Researcher: The target is a Knr4/Smi1-like domain-containing protein from Enterobacterales.

Target sequence: MKKEDILEKLNSIEKELNIKLPNFYRKFLSEKIQNEPYIEITGKDQENIYVYNYEYVIERNKTYNIQEVEPNYFLIGQDGDLGYFIYAEKDKESDTIYSLDLGALGSVEMDKEADKEANDIYSLGI

Starting minibinder sequence: RRRTRAEHEAEREARIRKLQALLAANPGAIAGVPPMPPAPTPPSPSSKWTYLIIQLRPFFRDALR

The predicted pose of the binder on its target:
């Protein structure tokens, strides 16, 4: 699947979820991950962060009920129980990467309790 | 401001203990939880306990925080 085809899949995700995905995330998926199921990023504390491709990202958001619980956050990857998220609304998005334990969803105020991990997905790893 | 690994693990363990107590008191609650879909690779999906917390939070609500 070519870069343009992946971007079209991401456009469909935006329409389905009524959100706008940040540009660095769209670029990362279309250029760095492409058709691999995921890539592994080594985090700053030597975490193994698995970032999903365009196909698996939808399945994982559904599996963990993200949109039902936090409709303005989009799960992009995980390290076991630790989820990695972007903020995305219909007309407002951010390149910033956040983390929160998946088990904490719905029990804490995401805007206050999520940890900032990086200014964008390209800065997430070492 | 950024939680350490130890802080994440402690908070996670506390949530698991709460769920275990709730399931002991409500053994039928788990019957409605679908099996966790198999992970695509990568090899490290969320734990089964974290998945159960996510699925059962609407049933137990404030008791499971």
């Amino acid at each position: 699947m070519k870069k343009e085809d992946i971007l079209e899949k991401l456009n469909s995700i935006e329409k389905e979820l009524n959100i706008k995905l940040p540009n660095f995330y769209r670029k990362f998926l279309s250029e760095k991950i492409q058709n691999e199921p995921y890539i592994e990023i080594t985090g700053k504390d030597q975490e193994n962060i698995y970032v999903y491709n365009y196909e698996y990202v939808i399945e994982r958001n559904k599996t963990y009920n993200i949109q039902e619980v936090e409709p303005n956050y989009f799960l992009i990857g995980q390290d076991g129980d630790l989820g990695y998220f972007i903020y995305a609304e219909k007309d407002k998005e951010s390149d910033t990467i956040y983390s929160l334990d998946l088990g904490a969803l719905g029990s804490v105020e995401m805007d206050k309790e999520a940890d900032k991990e990086a200014n964008d997905i390209y800065s997430l790893g070492i | 401001r950024r939680r350490t690994r130890a802080e994440h693990e402690a908070e996670r363990e506390a949530r698991i203990r709460k769920l275990q107590a709730l399931l002991a008191a409500n053994p039928g609650a788990i019957a409605g939880v679908p099996p966790m879909p198999p992970a695509p690779t990568p090899p490290s999906p969320s734990s089964k306990w974290t998945y159960l917390i996510i699925q059962l939070r609407p049933f137990f609500r404030d008791a499971l925080r």

Modeller: Every structure and effect here is computed, not measured, and comes from how a model predicts and rates the interface.

Researcher: The first round is I to L at position 53, in the binder's second helix. What happens?

Modeller: It is expected to help, and becomes the parent sequence. Both side chains rest against target G103, so the local contact doesn't explain the gain. Elsewhere, binder R57 settles against target L105 and the backbone of binder L64 hydrogen-bonds to target S107, while binder R15 loses a hydrogen bond to G103.

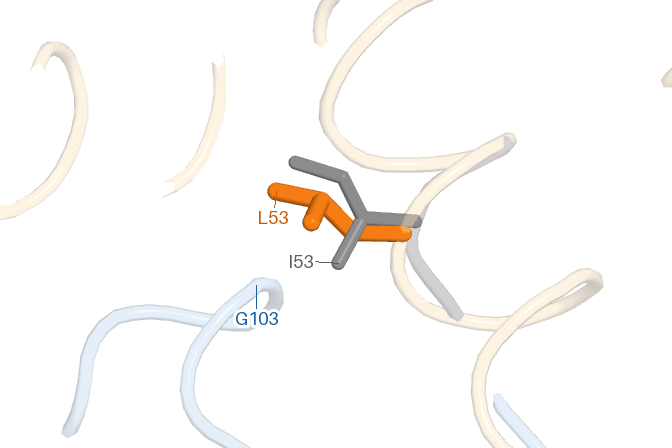
I to L at position 53 beside target G103, with the old side chain gray, the new one orange and the target blue. These views use one predicted model apiece and draw its polar contacts as dashes; the discussion ignores those that don't recur across predictions.

Researcher: What about R to K at both position 2, in the opening loop, and position 15, in the first helix?

Modeller: The pair scores far below the parent sequence. Binder R2 forms salt bridges with target D45, E47 and E117, and binder R15 with target D101. The lysine version has no reliably predicted placement. Positive charge alone seems insufficient, though neither mutation can be singled out.

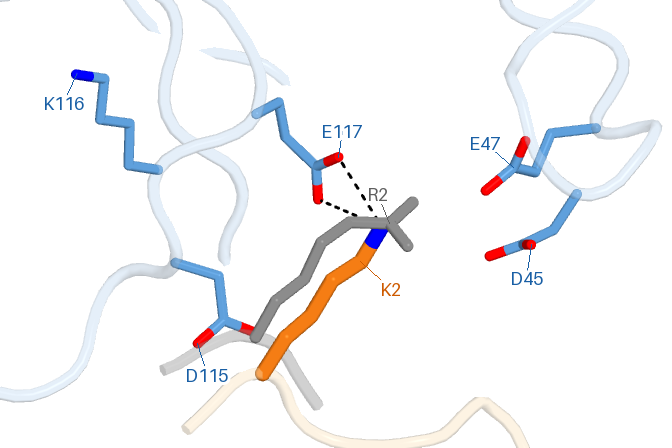
R to K at position 2, with target D45, E47, D115, K116 and E117.

Researcher: And T to G at position 41, in the loop between the helices?

Modeller: That is predicted to strengthen binding greatly, and it is carried forward. Threonine only grazes the target, as does glycine. However, binder P42 gains packing against target Y52 and Y56 and a backbone hydrogen bond to target R60, while binder P40 and S47 give up contacts. Glycine's flexibility may let this proline-rich loop seat better.

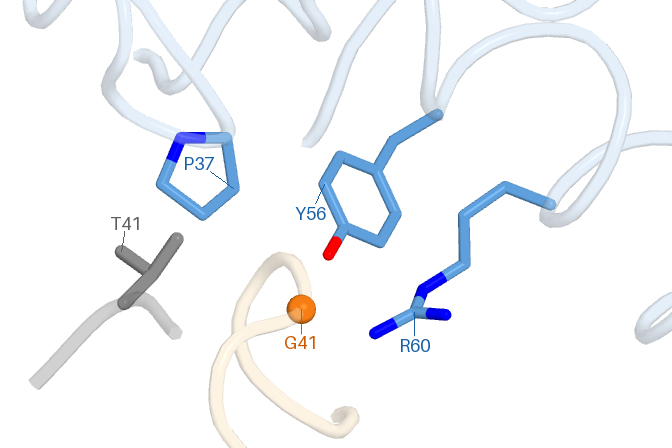
T to G at position 41, with the old binder overlaid on the new pose near target P37, Y56 and R60.

Researcher: How does A to E at position 25, in the first helix, fare?

Modeller: The predicted effect is neutral, so alanine stays. Neither residue keeps a contact with the target, which probably explains why the added charge matters little.

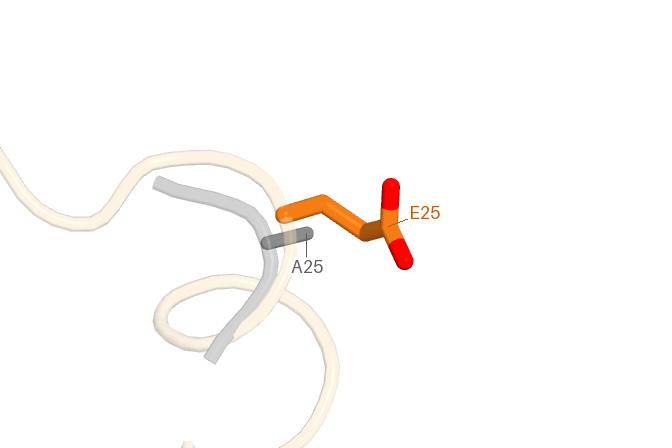
A to E at position 25, with no target residue near enough to draw.

Researcher: What does R to M at position 15 do?

Modeller: It is expected to hurt. Arginine pairs with target D101 and lies against G103 and A104, whereas methionine touches target S107 instead. An uncharged side chain cannot keep that salt bridge, a plausible reason for the drop.

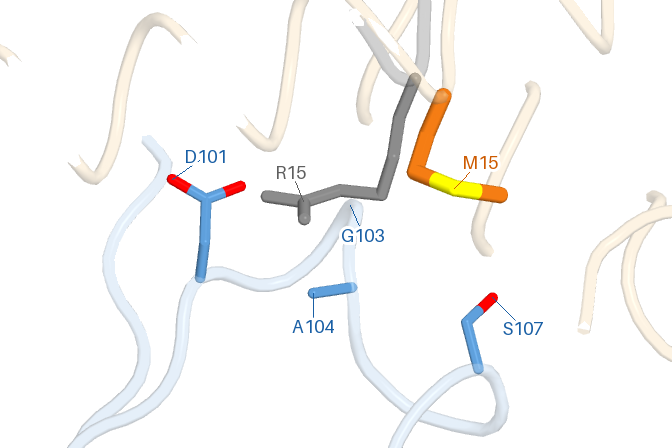
R to M at position 15, with target D101, G103, A104 and S107.

Researcher: And R to N at position 3, in the opening loop?

Modeller: This is predicted to destabilize the complex severely. Binder R3 makes salt bridges with target E113 and D115, reinforced by hydrogen bonds involving the backbones. Asparagine, shorter and neutral, holds no lasting contact, and binder R2 and H8 also lose packing. R3 appears to anchor this end of the binder.

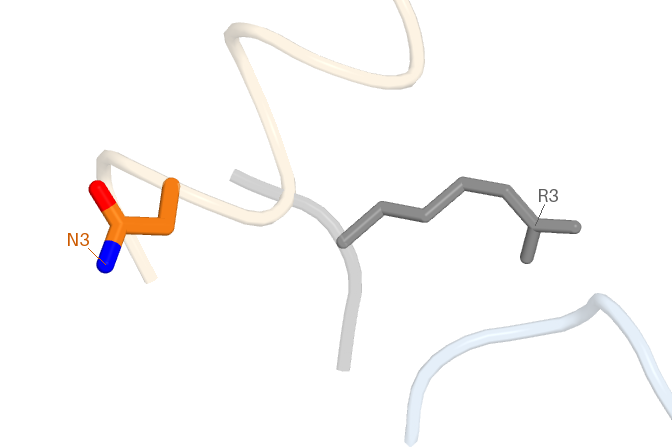
R to N at position 3, with the old binder overlaid on the new pose and no target residue near enough to draw.

Researcher: What about P to S at position 37, in the binder's connecting loop?

Modeller: The predicted effect is negative. The proline ring sits against target T63, while serine finds no stable partner. Binder M36 and Y51 also come away from target Y64, so proline may supply both nonpolar surface and a useful backbone shape.

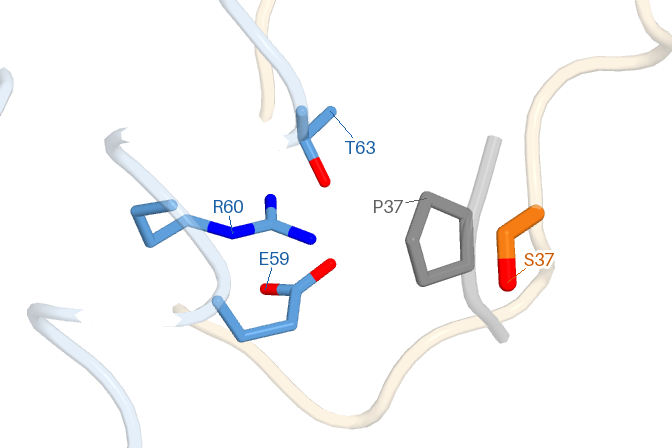
P to S at position 37, with target E59, R60 and T63.

Researcher: Further along that loop, how does P to K at position 45 do?

Modeller: It scores below the parent sequence. Proline lies against target Y64, but lysine merely brushes target G80. Binder P42 loses its hold on target Y52, Y56 and R60, and binder P40 takes its place. Removing the rigid ring seems to shift the loop.

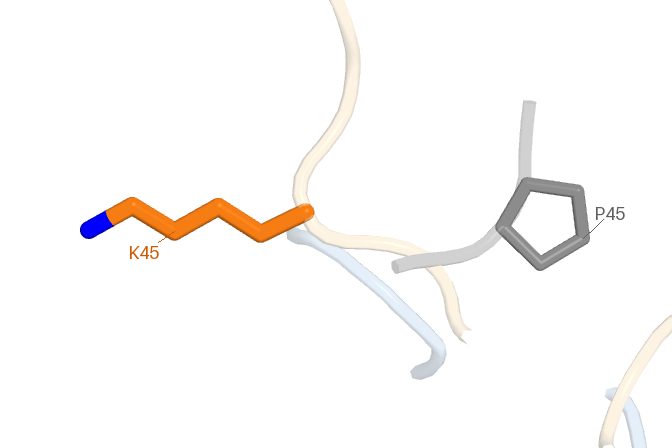
P to K at position 45, with the old binder overlaid on the new pose and no target residue near enough to draw.

Researcher: This round is R to H at position 12, in the first helix. What is the result?

Modeller: It is predicted to weaken binding sharply. Histidine still touches target D81 and D101, but hydrogen bonds replace arginine's salt bridges. Histidine is mostly uncharged at neutral pH, so it probably compensates these neighbouring acids poorly.

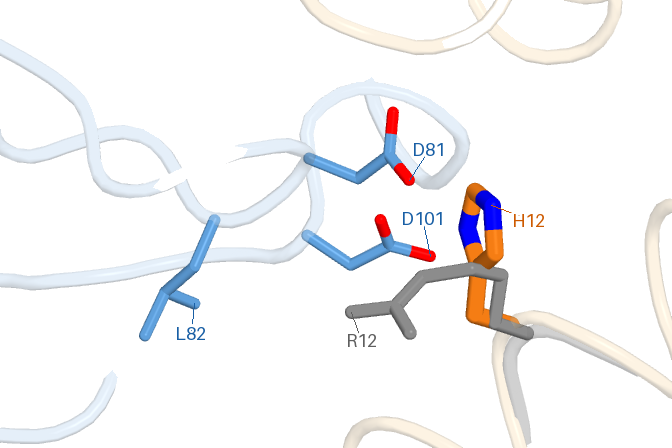
R to H at position 12, with target D81, L82 and D101.

Researcher: What if R to I at position 5, in the first helix, comes with P to R at position 45?

Modeller: Together they are expected to hurt a great deal. Binder R5 only skims target E47 and D79, and isoleucine makes no consistent contact. Arginine at 45 loses proline's contact with target Y64, and binder P42 again leaves Y52, Y56 and R60. That resembles the lysine round, but the two mutations' shares cannot be separated.

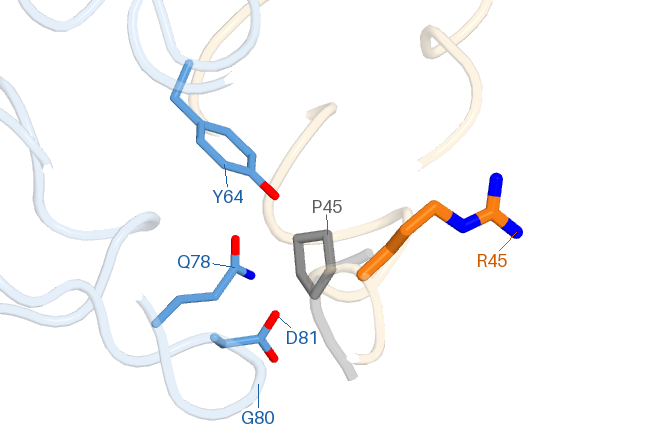
P to R at position 45, with target Y64, Q78, G80 and D81.

Researcher: And P to M at position 45 on its own?

Modeller: The predicted effect is strongly negative. Methionine leans on target Q78 instead of Y64. Binder S46 picks up Y64, but binder P42 loses target Y52 and Y56. Since charged and nonpolar replacements both disturb the loop, proline's shape is probably what matters.

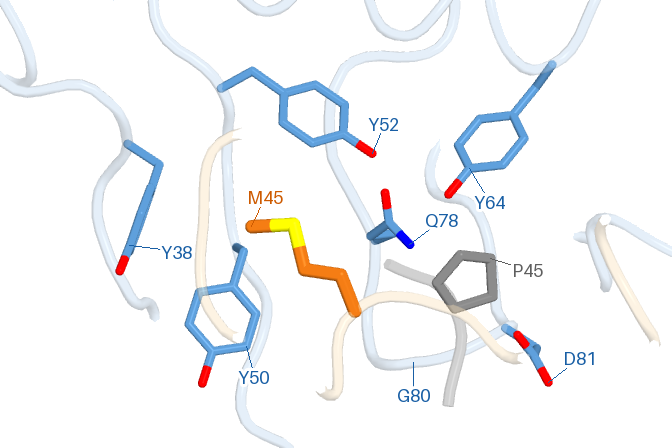
P to M at position 45, with target residues including Y52, Y64 and Q78.

Researcher: How about R to N at position 2?

Modeller: It scores far below the parent sequence. Asparagine touches target D115 and hydrogen-bonds to the K116 backbone, but the salt bridges to D45, E47 and E117 vanish. A short neutral amide seems a poor match for this acidic cluster.

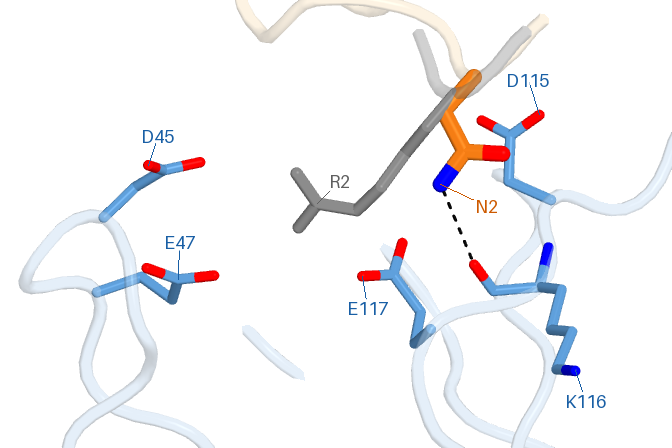
R to N at position 2, with target D45, E47, D115, K116 and E117.

Researcher: What comes of P to L at position 40, in the connecting loop?

Modeller: The mutation is predicted to weaken binding. Both residues make only glancing contact with target Y56, which explains little. Binder M36 loses packing against target Y64, and binder P42 against target R60, suggesting an indirect effect through loop shape.

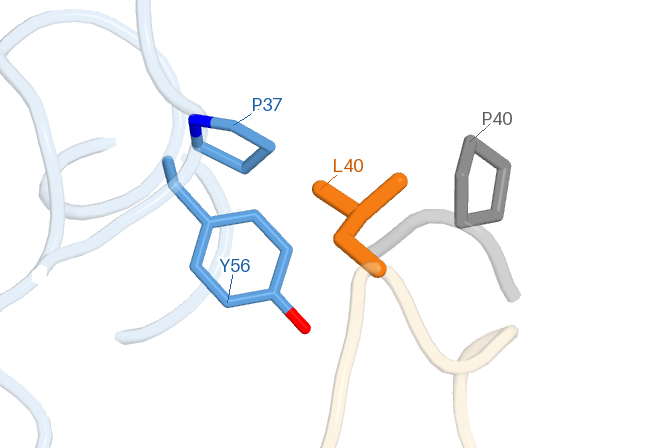
P to L at position 40, with target P37 and Y56.

Researcher: In the second helix, what about I to V at position 54 with Q to R at position 55?

Modeller: The pair is predicted to stabilize the complex, and both mutations enter the parent sequence. Local contacts don't explain it: valine keeps target Y64 but loses L102, and arginine gives up glutamine's hydrogen bond to the target T63 backbone.

The gain may lie in the loop. The backbone of binder P38 now hydrogen-bonds to target Y56 and R60, and binder P40 meets target Y38, although binder M36 and P42 lose packing. Neither mutation can be credited alone.

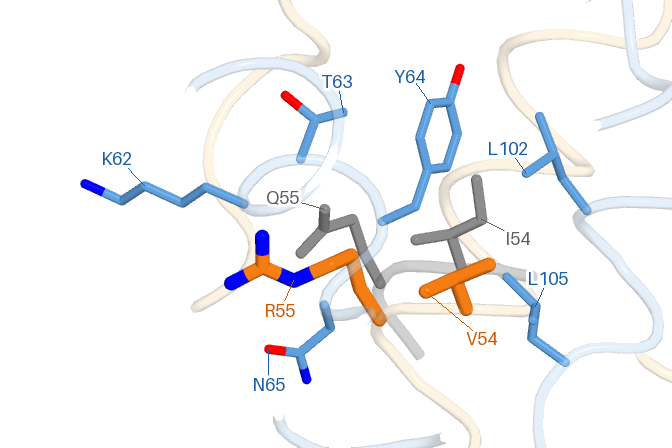
I to V at position 54 and Q to R at position 55, with target residues including K62, T63, Y64 and L102.

Researcher: And R to I at position 2 with S to N at position 46, in the second helix?

Modeller: This is expected to hurt badly. Isoleucine loses arginine's salt bridges and scarcely reaches target D115, while asparagine loses serine's hydrogen bond to target D81. The earlier asparagine at position 2 suggests that losing R2 could be enough, but position 46 may contribute.

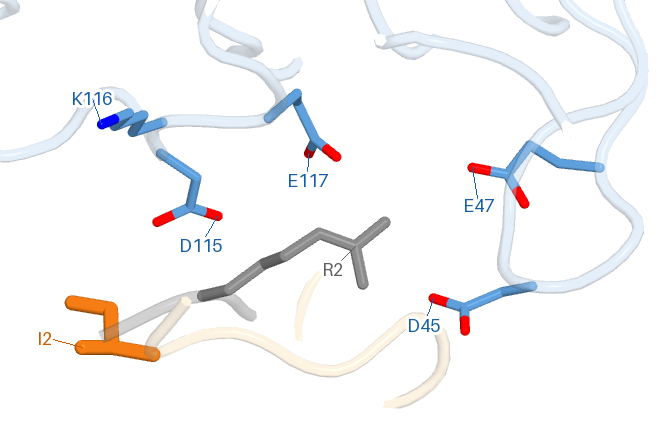
R to I at position 2, with target D45, E47, D115, K116 and E117.

Researcher: What about G to L at position 41 with R to E at position 57, in the second helix?

Modeller: The combination scores far below the parent sequence. Binder R57 hydrogen-bonds to the backbone of target G103 and L105. Glutamate cannot donate such bonds and simply rests against target V69 and G106. Leucine adds packing against target P37, Y38 and Y56, but binder P40 loses target Y38 and Y50, perhaps crowded out. Either mutation, or both, could be responsible.

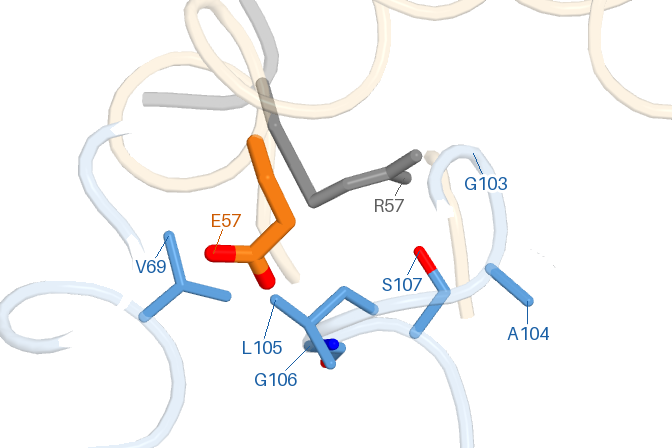
R to E at position 57, with target V69 and G103 through S107.

Researcher: Which design is best overall?

Modeller: The one carrying I to L at position 53, T to G at position 41, I to V at position 54 and Q to R at position 55. It scores far above the start, and its interface is predicted with confidence.

Final sequence: RRRTRAEHEAEREARIRKLQALLAANPGAIAGVPPMPPAPGPPSPSSKWTYLLVRLRPFFRDALR

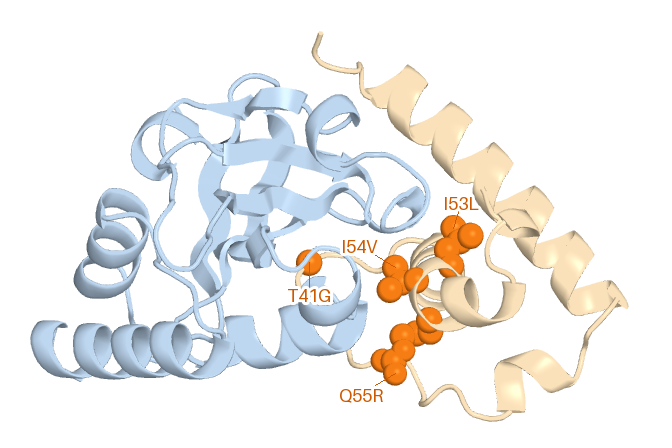
The whole final complex, with the target pale blue, the binder pale orange and side chains that differ from the start as orange spheres.

Researcher: So what does this target want from a binder?

Modeller: The predictions favor arginines facing its acidic patches: binder R2 at target D45, E47 and E117, binder R3 at E113 and D115, and binder R12 at D81 and D101. They also favor keeping binder R15, although in the final model it lies against target G103 and A104 without its earlier salt bridge.

In the binder's connecting loop, they favor prolines at 37, 40 and 45 and glycine at 41, with P40 ending up among target Y38, Y50, Y52 and Y56.

In the second helix, the best model has the hydroxyls of binder S46 and T50 at target D81, nonpolar L53 and V54 against target G103 and Y64, and R57 bonding to the target backbone. The evidence for 46, 54 and 57 comes only from paired mutations, and 50 is untested.

The predictions argue against shorter or neutral replacements for the anchoring arginines, and against swapping out those loop prolines, even for side chains that find new contacts of their own.